# Shaping a helical minibinder against TsaE

A phenylalanine sits in a surface loop of the target, the tRNA threonylcarbamoyladenosine biosynthesis protein TsaE from Cytophagia. The loop leads into a strand bearing a glutamate, and a helix nearby adds hydrophobic side chains. An 84-residue helical minibinder lies across this site.

Target sequence: MVIEVNGLDELKAAAQKIIDFAGEEKIWVLNGSMGAGKTTLSKAICAELGVMDTVQSPTFSIVNEYLTWNDEVIYHFDFYRLEHPEEALAIGVEEYFDSENLCLIEWPQKIGNLLPEKHLAVDIKDLGDKLRELTLTHHGER

Starting binder: SDAVRVAHLRRRASRQLAIVLRLHAAGISIALDFAKSALEIAEQIREKLEEFPEENKDAREAIEYVNEVIEQLKQQIRELEAEQ

Here is the predicted structure of the unmutated complex.
């Protein structure tokens, strides 16, 4: 599925399309170059899911936990600062991935084979100015 | 509900400390930077817990717990800094 996003005003509709496309998938990876809009998209997704907390990139905390208005938990990861995949084991990422709570993952390549094979990928392509192209793909066994 | 929000805040603080302890024990290079961030988060959690009414027993107990978390995080930071 391919979605074009022209400016910040279209992010709400894009987030809703991602939620609908994901179905029951709880592991969502956000791929894109630095500055492509991964955290901006994470904020839009969290807003559509009813998160009331301030959503920020968990660059130094590595994982943030958010609570929605209906008491559901969302985990938000940013693995940018990891130097080795085994650091994610020390953090205990498998507990989060097995929790049945939504996991939003920025920089998933940093954790190597610890990323579940079954996941939703959102690939963000920067087309210049305020234009982005989002490609949604279900990976692994459905 | 207030009870679910208090429990959520307490759990966040507990998890931050657990991760710091694991990273430190494993000798992981990001442990110090993570511990400093965890301390800031725990202090913000305490501030949020203080916004609940004083008669909220769950919030008062959570504050006592989070104060202990903060002291342990400060100790972890000192140990990690001394190891550099």
């Amino acid at each position: 599925m391919v979605i074009e996003v022209n400016g910040l005003d279209e992010l709400k509709a894009a987030a809703q399309k991602i939620i609908d496309f994901a179905g029951e998938e709880k592991i969502w990876v956000l791929n894109g170059s630095m500055g492509a809009g991964k955290t901006t998209l994470s904020k839009a997704i969290c807003a559509e899911l009813g998160v009331m907390d301030t959503v920020q990139s968990p660059t130094f905390s590595i994982v943030n936990e958010y609570l929605t208005w209906n008491d559901e938990v969302i985990y938000h990861f940013d693995f940018y600062r990891l130097e080795h995949p085994e650091e994610a084991l020390a953090i205990g990422v498998e507990e989060y991935f097995d929790s049945e709570n939504l996991c939003l993952i920025e920089w998933p390549q940093k954790i190597g084979n610890l990323l579940p094979e079954k996941h939703l990928a959102v690939d963000i392509k920067d087309l210049g100015d305020k234009l982005r192209e989002l490609t949604l793909t279900h990976h692994g066994e459905r | 509900s207030d009870a679910v929000r208090v429990a959520h805040l307490r759990r966040r603080a507990s998890r931050q400390l657990a991760i710091v302890l694991r990273l430190h024990a494993a000798g992981i290079s990001i442990a110090l930077d993570f511990a400093k961030s965890a301390l800031e988060i725990a202090e913000q959690i305490r501030e949020k817990l203080e916004e609940f009414p004083e008669e909220n027993k769950d919030a008062r107990e959570a504050i006592e717990y989070v104060n202990e978390v903060i002291e342990q995080l400060k100790q972890q930071i000192r140990e990690l800094e001394a190891e550099q």

The binder's first helix runs along the target's strand around Glu65 and reaches Ala90 and Ile91, while its second helix covers the loop holding Phe60. Each round makes one mutation in the working design, the best binder so far, and is judged against it. All structures and outcomes here are computed, not measured, with binding predicted from a model's appraisal of the interface.

## Round 1: R5E

Arg5, in the binder's first helix, only grazes the target's Met52 and Leu67. Replacing it with glutamate reverses the charge, and the design ranks about the same.

Glu5 still brushes Leu67. Neither side chain has a charged partner in this comparison, which probably explains the indifference. Arg5 stays.

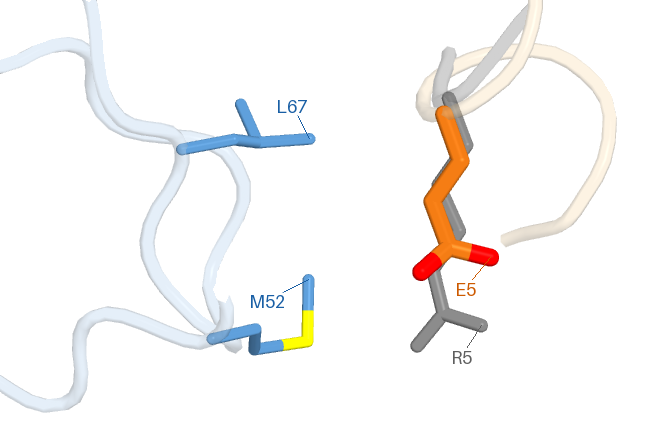
R5E beside the target's Met52 and Leu67, with the old side chain gray, the new one orange and target residues blue. These views use one predicted model apiece and draw its polar contacts as dashes; the text goes by what most predictions agree on, which may be fewer bonds.

## Round 2: Q16K

Further along the same helix, Gln16 makes faint contact with the target's Ser61 and Val63. Lysine in its place is predicted to improve binding.

Lys16 hydrogen bonds to the backbone of both residues. Its flexible chain ends in an ammonium group that can donate to several carbonyl oxygens at once, a likely source of the gain. The binder's Arg22 also trades packing against the target's Ala90 for a backbone hydrogen bond there. Q16K enters the working design.

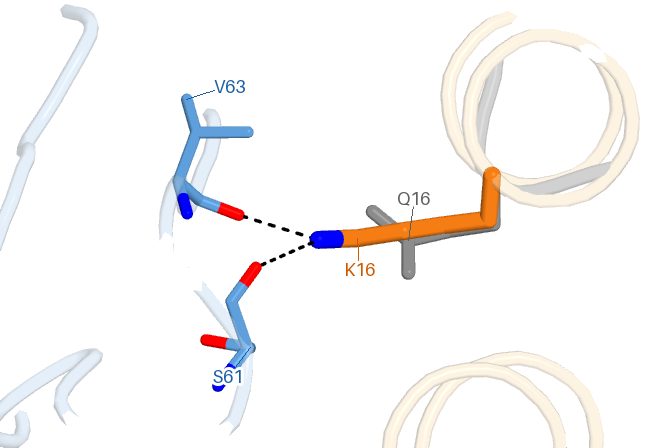
Q16K with the target's Ser61 and Val63.

## Round 3: S1Q

The binder's first residue, Ser1, makes a backbone hydrogen bond to the target's Asp71. With glutamine here, predicted binding is essentially unchanged.

Gln1 loses the bond and only skims Asp71. Chain ends tend to be mobile and exposed to water, so a hydrogen bond there may be worth little. Ser1 is retained.

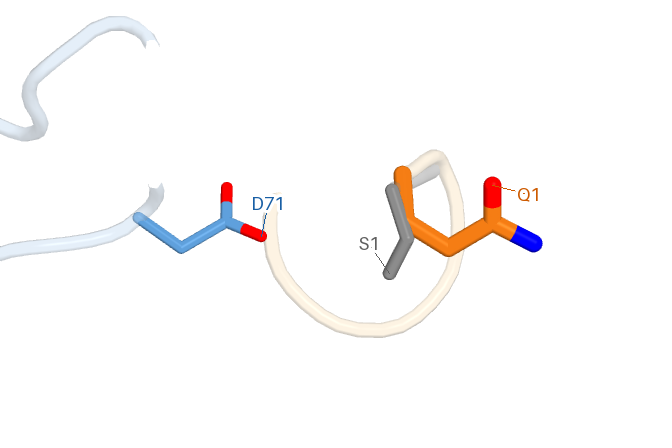
S1Q near the target's Asp71.

## Round 4: R22K

Arg22, late in the binder's first helix, hydrogen bonds to the backbone of the target's Ala90 and Ile91. Changing it to lysine preserves the charge, and the design ranks worse.

Lys22 makes neither bond and hardly reaches Ala90, while the binder's Arg5 slips off the target's Leu67. Arginine's longer reach and broad guanidinium group seem better suited to bridging these backbone sites, though one comparison cannot establish how much that bridge matters. The working design keeps Arg22.

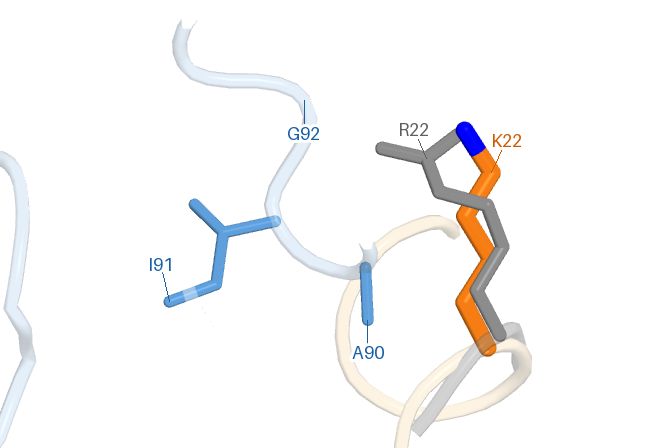
R22K alongside the target's Ala90, Ile91 and Gly92.

## Round 5: S37Q

In the binder's second helix, Ser37 rests against the target's Phe60 and Ser61 and hydrogen bonds to the Ser61 backbone. The larger glutamine is expected neither to help nor to hurt.

Gln37 keeps the packing but lacks the hydrogen bond. Elsewhere, the binder's Arg11 gains a salt bridge to the target's Glu65, and Arg5 leaves Leu67. These shifts may cancel, or each may be minor. Serine remains.

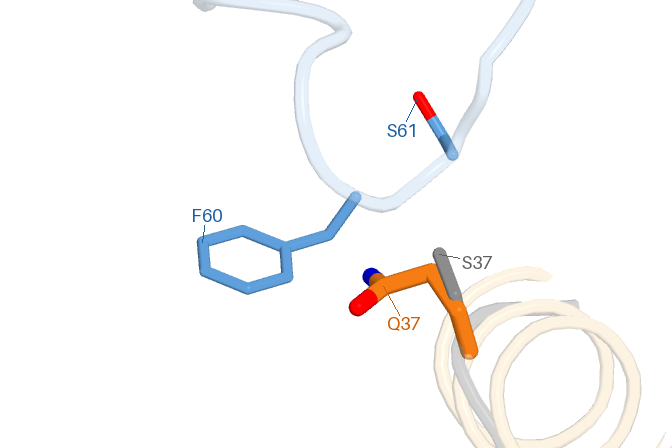
S37Q against the target's Phe60 and Ser61.

## Round 6: I28M

Ile28, in the loop joining the binder's first two helices, leans on the target's Glu87. Methionine at this position leaves the ranking about where it was.

Met28 spreads over both Glu86 and Glu87, while the binder's Arg22 gives up its bond to the target's Ile91 and packs against Ala90. Extra hydrophobic contact with exposed acidic residues probably buries little useful surface. The mutation is dropped.

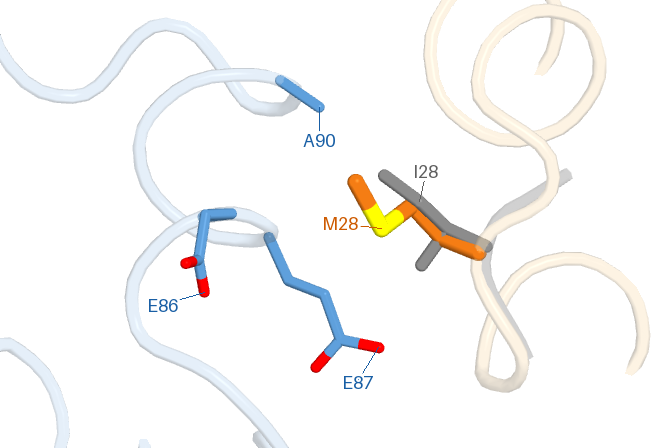
I28M near the target's Glu86, Glu87 and Ala90.

## Round 7: K16W

The binder's Lys16 holds hydrogen bonds to the backbone of the target's Ser61 and Val63. Substituting tryptophan is predicted to impair binding severely.

Trp16 lies against Ser61 and makes neither bond. A rigid indole cannot reproduce lysine's cluster of donors, and its bulk may also keep water from the target's polar backbone without offering a substitute partner. Together with the original glutamine, this suggests the spot wants a slender donor that can reach the backbone. Lys16 stays.

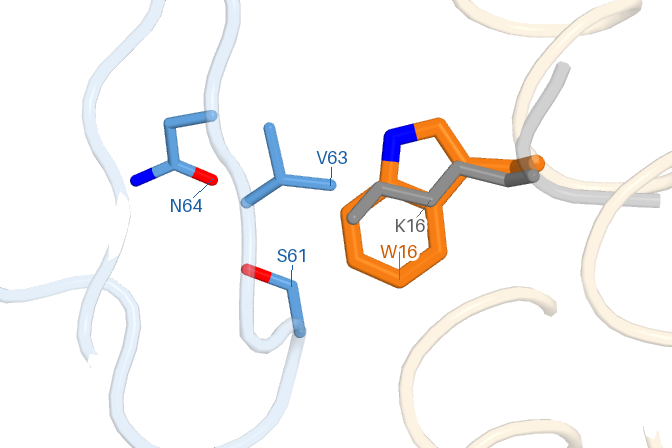
K16W with the target's Ser61, Val63 and Asn64.

## Round 8: I28V

The binder's Ile28, resting on the target's Glu87, is now shortened to valine. The design ranks much as before.

Val28 maintains the same contact. With isoleucine, methionine and valine all faring alike, this loop position appears to have no close-fitting pocket to fill. Isoleucine is kept.

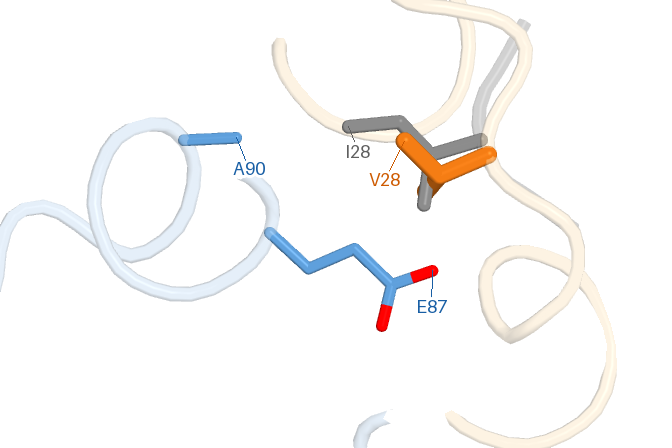
I28V beside the target's Glu87 and Ala90.

## Round 9: I19V

Ile19, in the binder's first helix, sits against the target's Ile91. Trimming it to valine is expected to hurt binding.

Val19 still touches Ile91, and the binder even adds contacts, from Leu23 to the target's Ala90 and from Ser29 to Glu87. The contacts alone therefore do not explain the loss. Plausibly the missing carbon loosens a snug hydrophobic fit, which would matter more here than over the acidic surface at position 28. Ile19 remains.

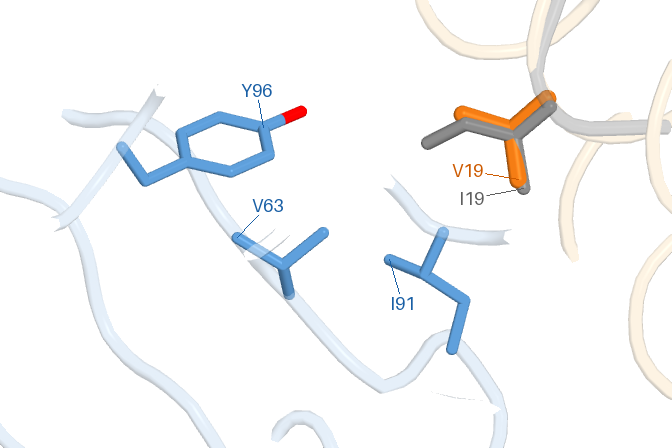
I19V among the target's Val63, Ile91 and Tyr96.

## Round 10: H8F

His8, in the binder's first helix, lies across the target's Glu65, Tyr66 and Leu67. With phenylalanine in its place, the design ranks better.

Phe8 preserves those contacts and extends to Val73. A larger, nonpolar ring likely suits the patch formed by Leu67 and Val73, and it costs less to remove from water than histidine. In the second helix, Asp33 also meets the target's Phe60, and Lys48 forms a salt bridge with Asp53. H8F is carried forward.

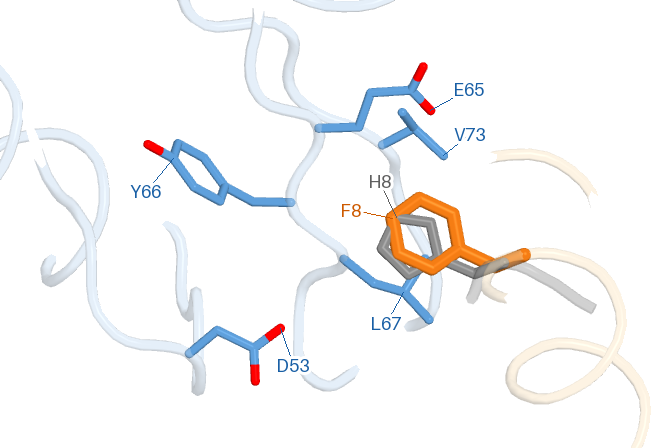
H8F with the target's Asp53, Glu65, Tyr66, Leu67 and Val73.

## Round 11: R12Y

One helical turn along, the binder's Arg12 lies against the target's Glu65 without forming a salt bridge. Tyrosine here is predicted to improve binding by a large margin.

Tyr12 packs against both Asn64 and Glu65 and hydrogen bonds to the Glu65 backbone. A rigid ring with a polar tip probably fits this strand better than a flexible arginine does. The second helix also settles in, with Ser37 bonding to the target's Ser61 backbone and Glu40 and Ile41 meeting Pro58.

The gain comes despite the loss of salt bridges from the binder's Arg15 to Glu95 and from Lys48 to Asp53, suggesting that fit outweighs those charge pairs. R12Y joins the working design.

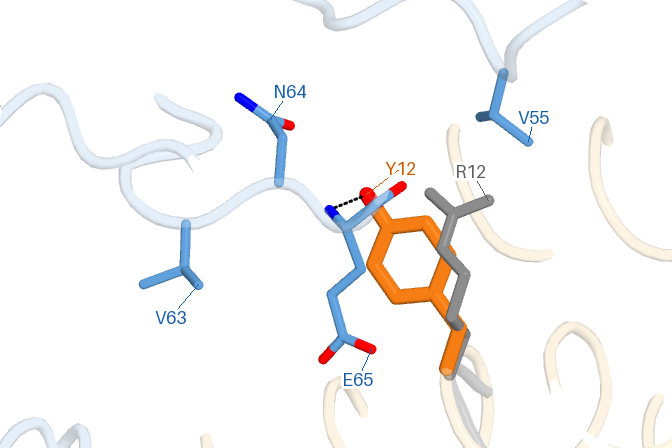
R12Y with the target's Val55, Val63, Asn64 and Glu65.

## Round 12: I30L

Ile30, at the start of the binder's second helix, contacts the target's Glu87. Its isomer leucine makes no appreciable difference to predicted binding.

Leu30 reaches Phe60 and Leu82 as well, but the binder's Ser37 loses its bond to the target's Ser61. The added hydrophobic contacts may be shallow, or offset by that shift. Ile30 is retained.

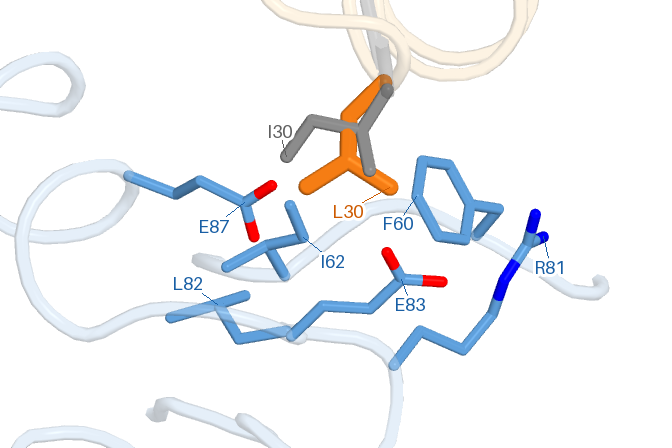
I30L among the target's Phe60, Ile62, Arg81, Leu82, Glu83 and Glu87.

## Round 13: D33M

The binder's Asp33, in the second helix, rests against the target's Phe60. Exchanging the acid for methionine gives a design that ranks about level.

Met33 touches Arg81 as well as Phe60, and the bond from the binder's Ser37 to Ser61 again disappears. Methionine often pairs well with aromatic rings, but this position may be too exposed to profit. Aspartate stays.

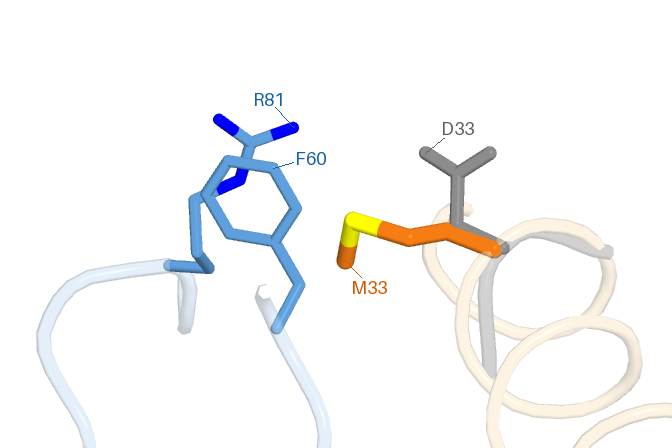
D33M beside the target's Phe60 and Arg81.

## Round 14: Q44R

Further down the binder's second helix, Gln44 contacts the target's Val55 and Gln56 and hydrogen bonds to the Gln56 backbone. Arginine is expected to leave binding much the same.

Arg44 keeps its hold on Gln56 but leaves Val55, which the binder's Tyr12 now touches. The binder's Arg5 also pairs with Asp53, and Ser37 moves its backbone bond from Ser61 to Phe60. Contacts seem to be redistributed with no net gain, and Gln44 remains.

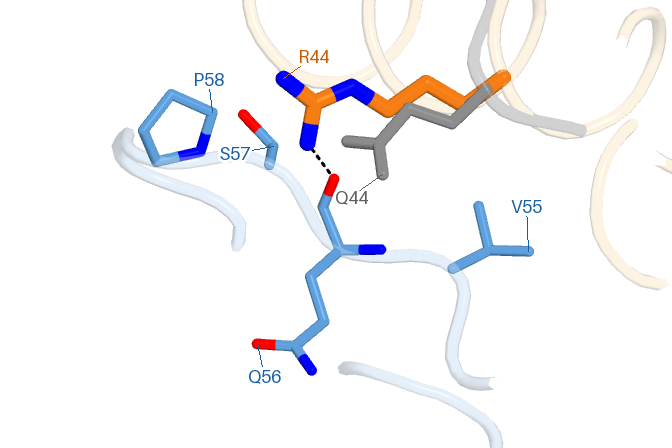
Q44R along the target's Val55, Gln56, Ser57 and Pro58.

## Round 15: E40F

Glu40, in the binder's second helix, lies against the target's Pro58. Phenylalanine at this position has no clear effect on the ranking.

Phe40 also sits on the proline, often a favorable partner for an aromatic ring. However, the binder's Gln44 loses its hold on the target's Gln56, while Tyr12 gains contact with Val55 and a hydrogen bond to Asn64. The changes may balance out. The mutation is not adopted.

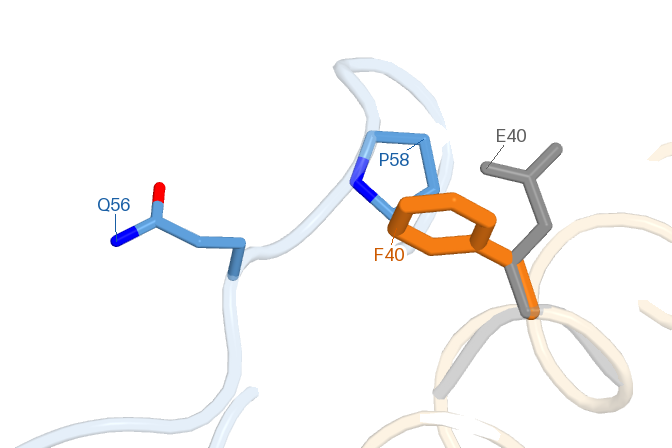
E40F near the target's Gln56 and Pro58.

## Round 16: E40S

The same binder residue, Glu40 on the target's Pro58, is cut back to serine. Predicted binding holds steady.

Ser40 scarcely reaches the proline. Since acidic, aromatic and small side chains rank alike, this contact probably contributes little. Glu40 is kept.

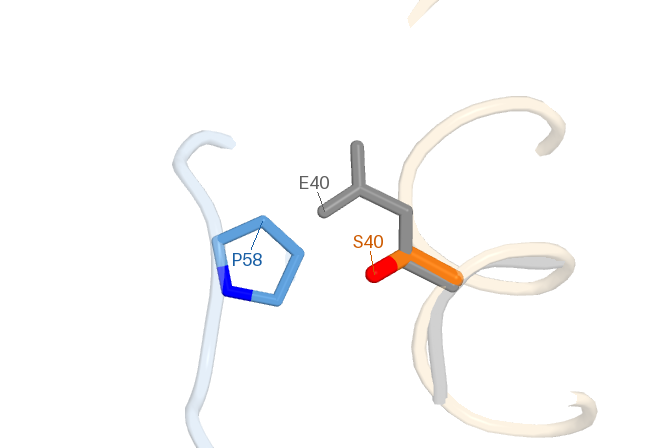
E40S beside the target's Pro58.

## Round 17: R22K

The binder's Arg22 still bonds to the backbone of the target's Ala90 and Ile91. Lysine is tried again, now with Phe8 and Tyr12 present, and the design ranks about the same.

As in round 4, Lys22 loses both bonds and only grazes Ala90, though here the binder's Ser37 gains a bond to the target's Phe60 backbone. Firmer contacts elsewhere may make Arg22 less necessary, or the earlier penalty may partly reflect variation between predictions. Arginine stays.

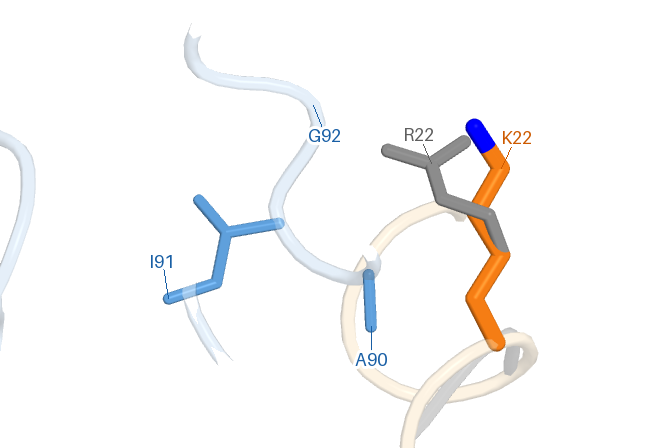
R22K next to the target's Ala90, Ile91 and Gly92.

## Round 18: V69I

Val69, in the binder's third helix, has no consistent contact with the target. Enlarging it to isoleucine leaves predicted binding about unchanged.

Ile69 is likewise away from the interface, so a conservative swap has little obvious way to act. Valine is retained.

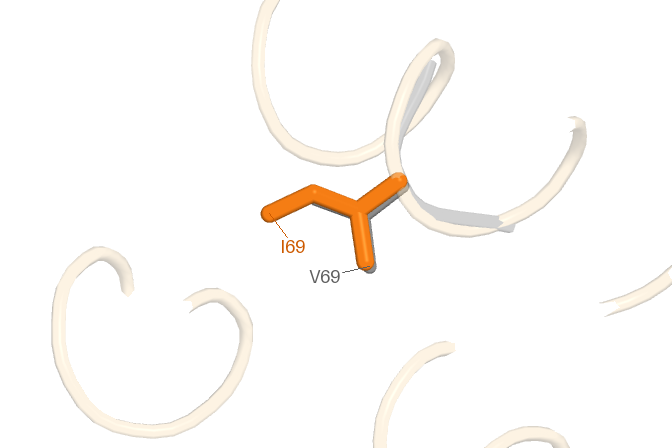
V69I, with no target residue close enough to be drawn.

## What this target wants from a binder

The best design carries Q16K, H8F and R12Y, all on one face of the first helix. It ranks far better than the starting binder, and its interface is predicted with confidence.

Final binder: SDAVRVAFLRRYASRKLAIVLRLHAAGISIALDFAKSALEIAEQIREKLEEFPEENKDAREAIEYVNEVIEQLKQQIRELEAEQ

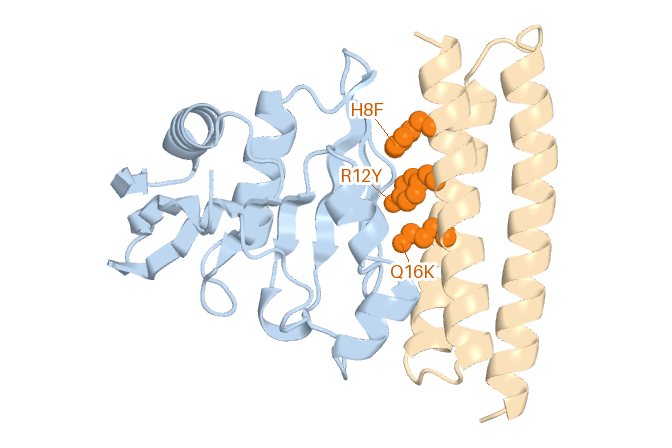
The final complex, with the target pale blue, the binder pale orange and side chains that differ from the start as orange spheres.

The predictions favor a first helix fitted closely to the target's surface from Ser61 to Leu67. They prefer a nonpolar aromatic ring at binder position 8, reaching the target's Leu67 and Val73, and tyrosine at 12, lying on Asn64 and Glu65 with a backbone hydrogen bond. At 16 they favor lysine, donating to the backbone of Ser61 and Val63, and at 19 a full-sized isoleucine against Ile91. Arginine is the safer choice at 22, although its advantage depends on the comparison.

The binder's Arg15 pairs with the target's Glu65, and its Phe34 covers Ser61 and Ile62. Neither is mutated, so their importance is untested. Binder positions 1, 5, 28, 30, 33, 37, 40 and 44 tolerate the substitutions tried, and extra contacts there bring no predicted benefit, even around the target's prominent Phe60.

Above all, the predictions argue against a bulky aromatic at position 16. They also disfavor shortening the side chain at 19 and giving up the rings at 8 and 12 for the original histidine and arginine.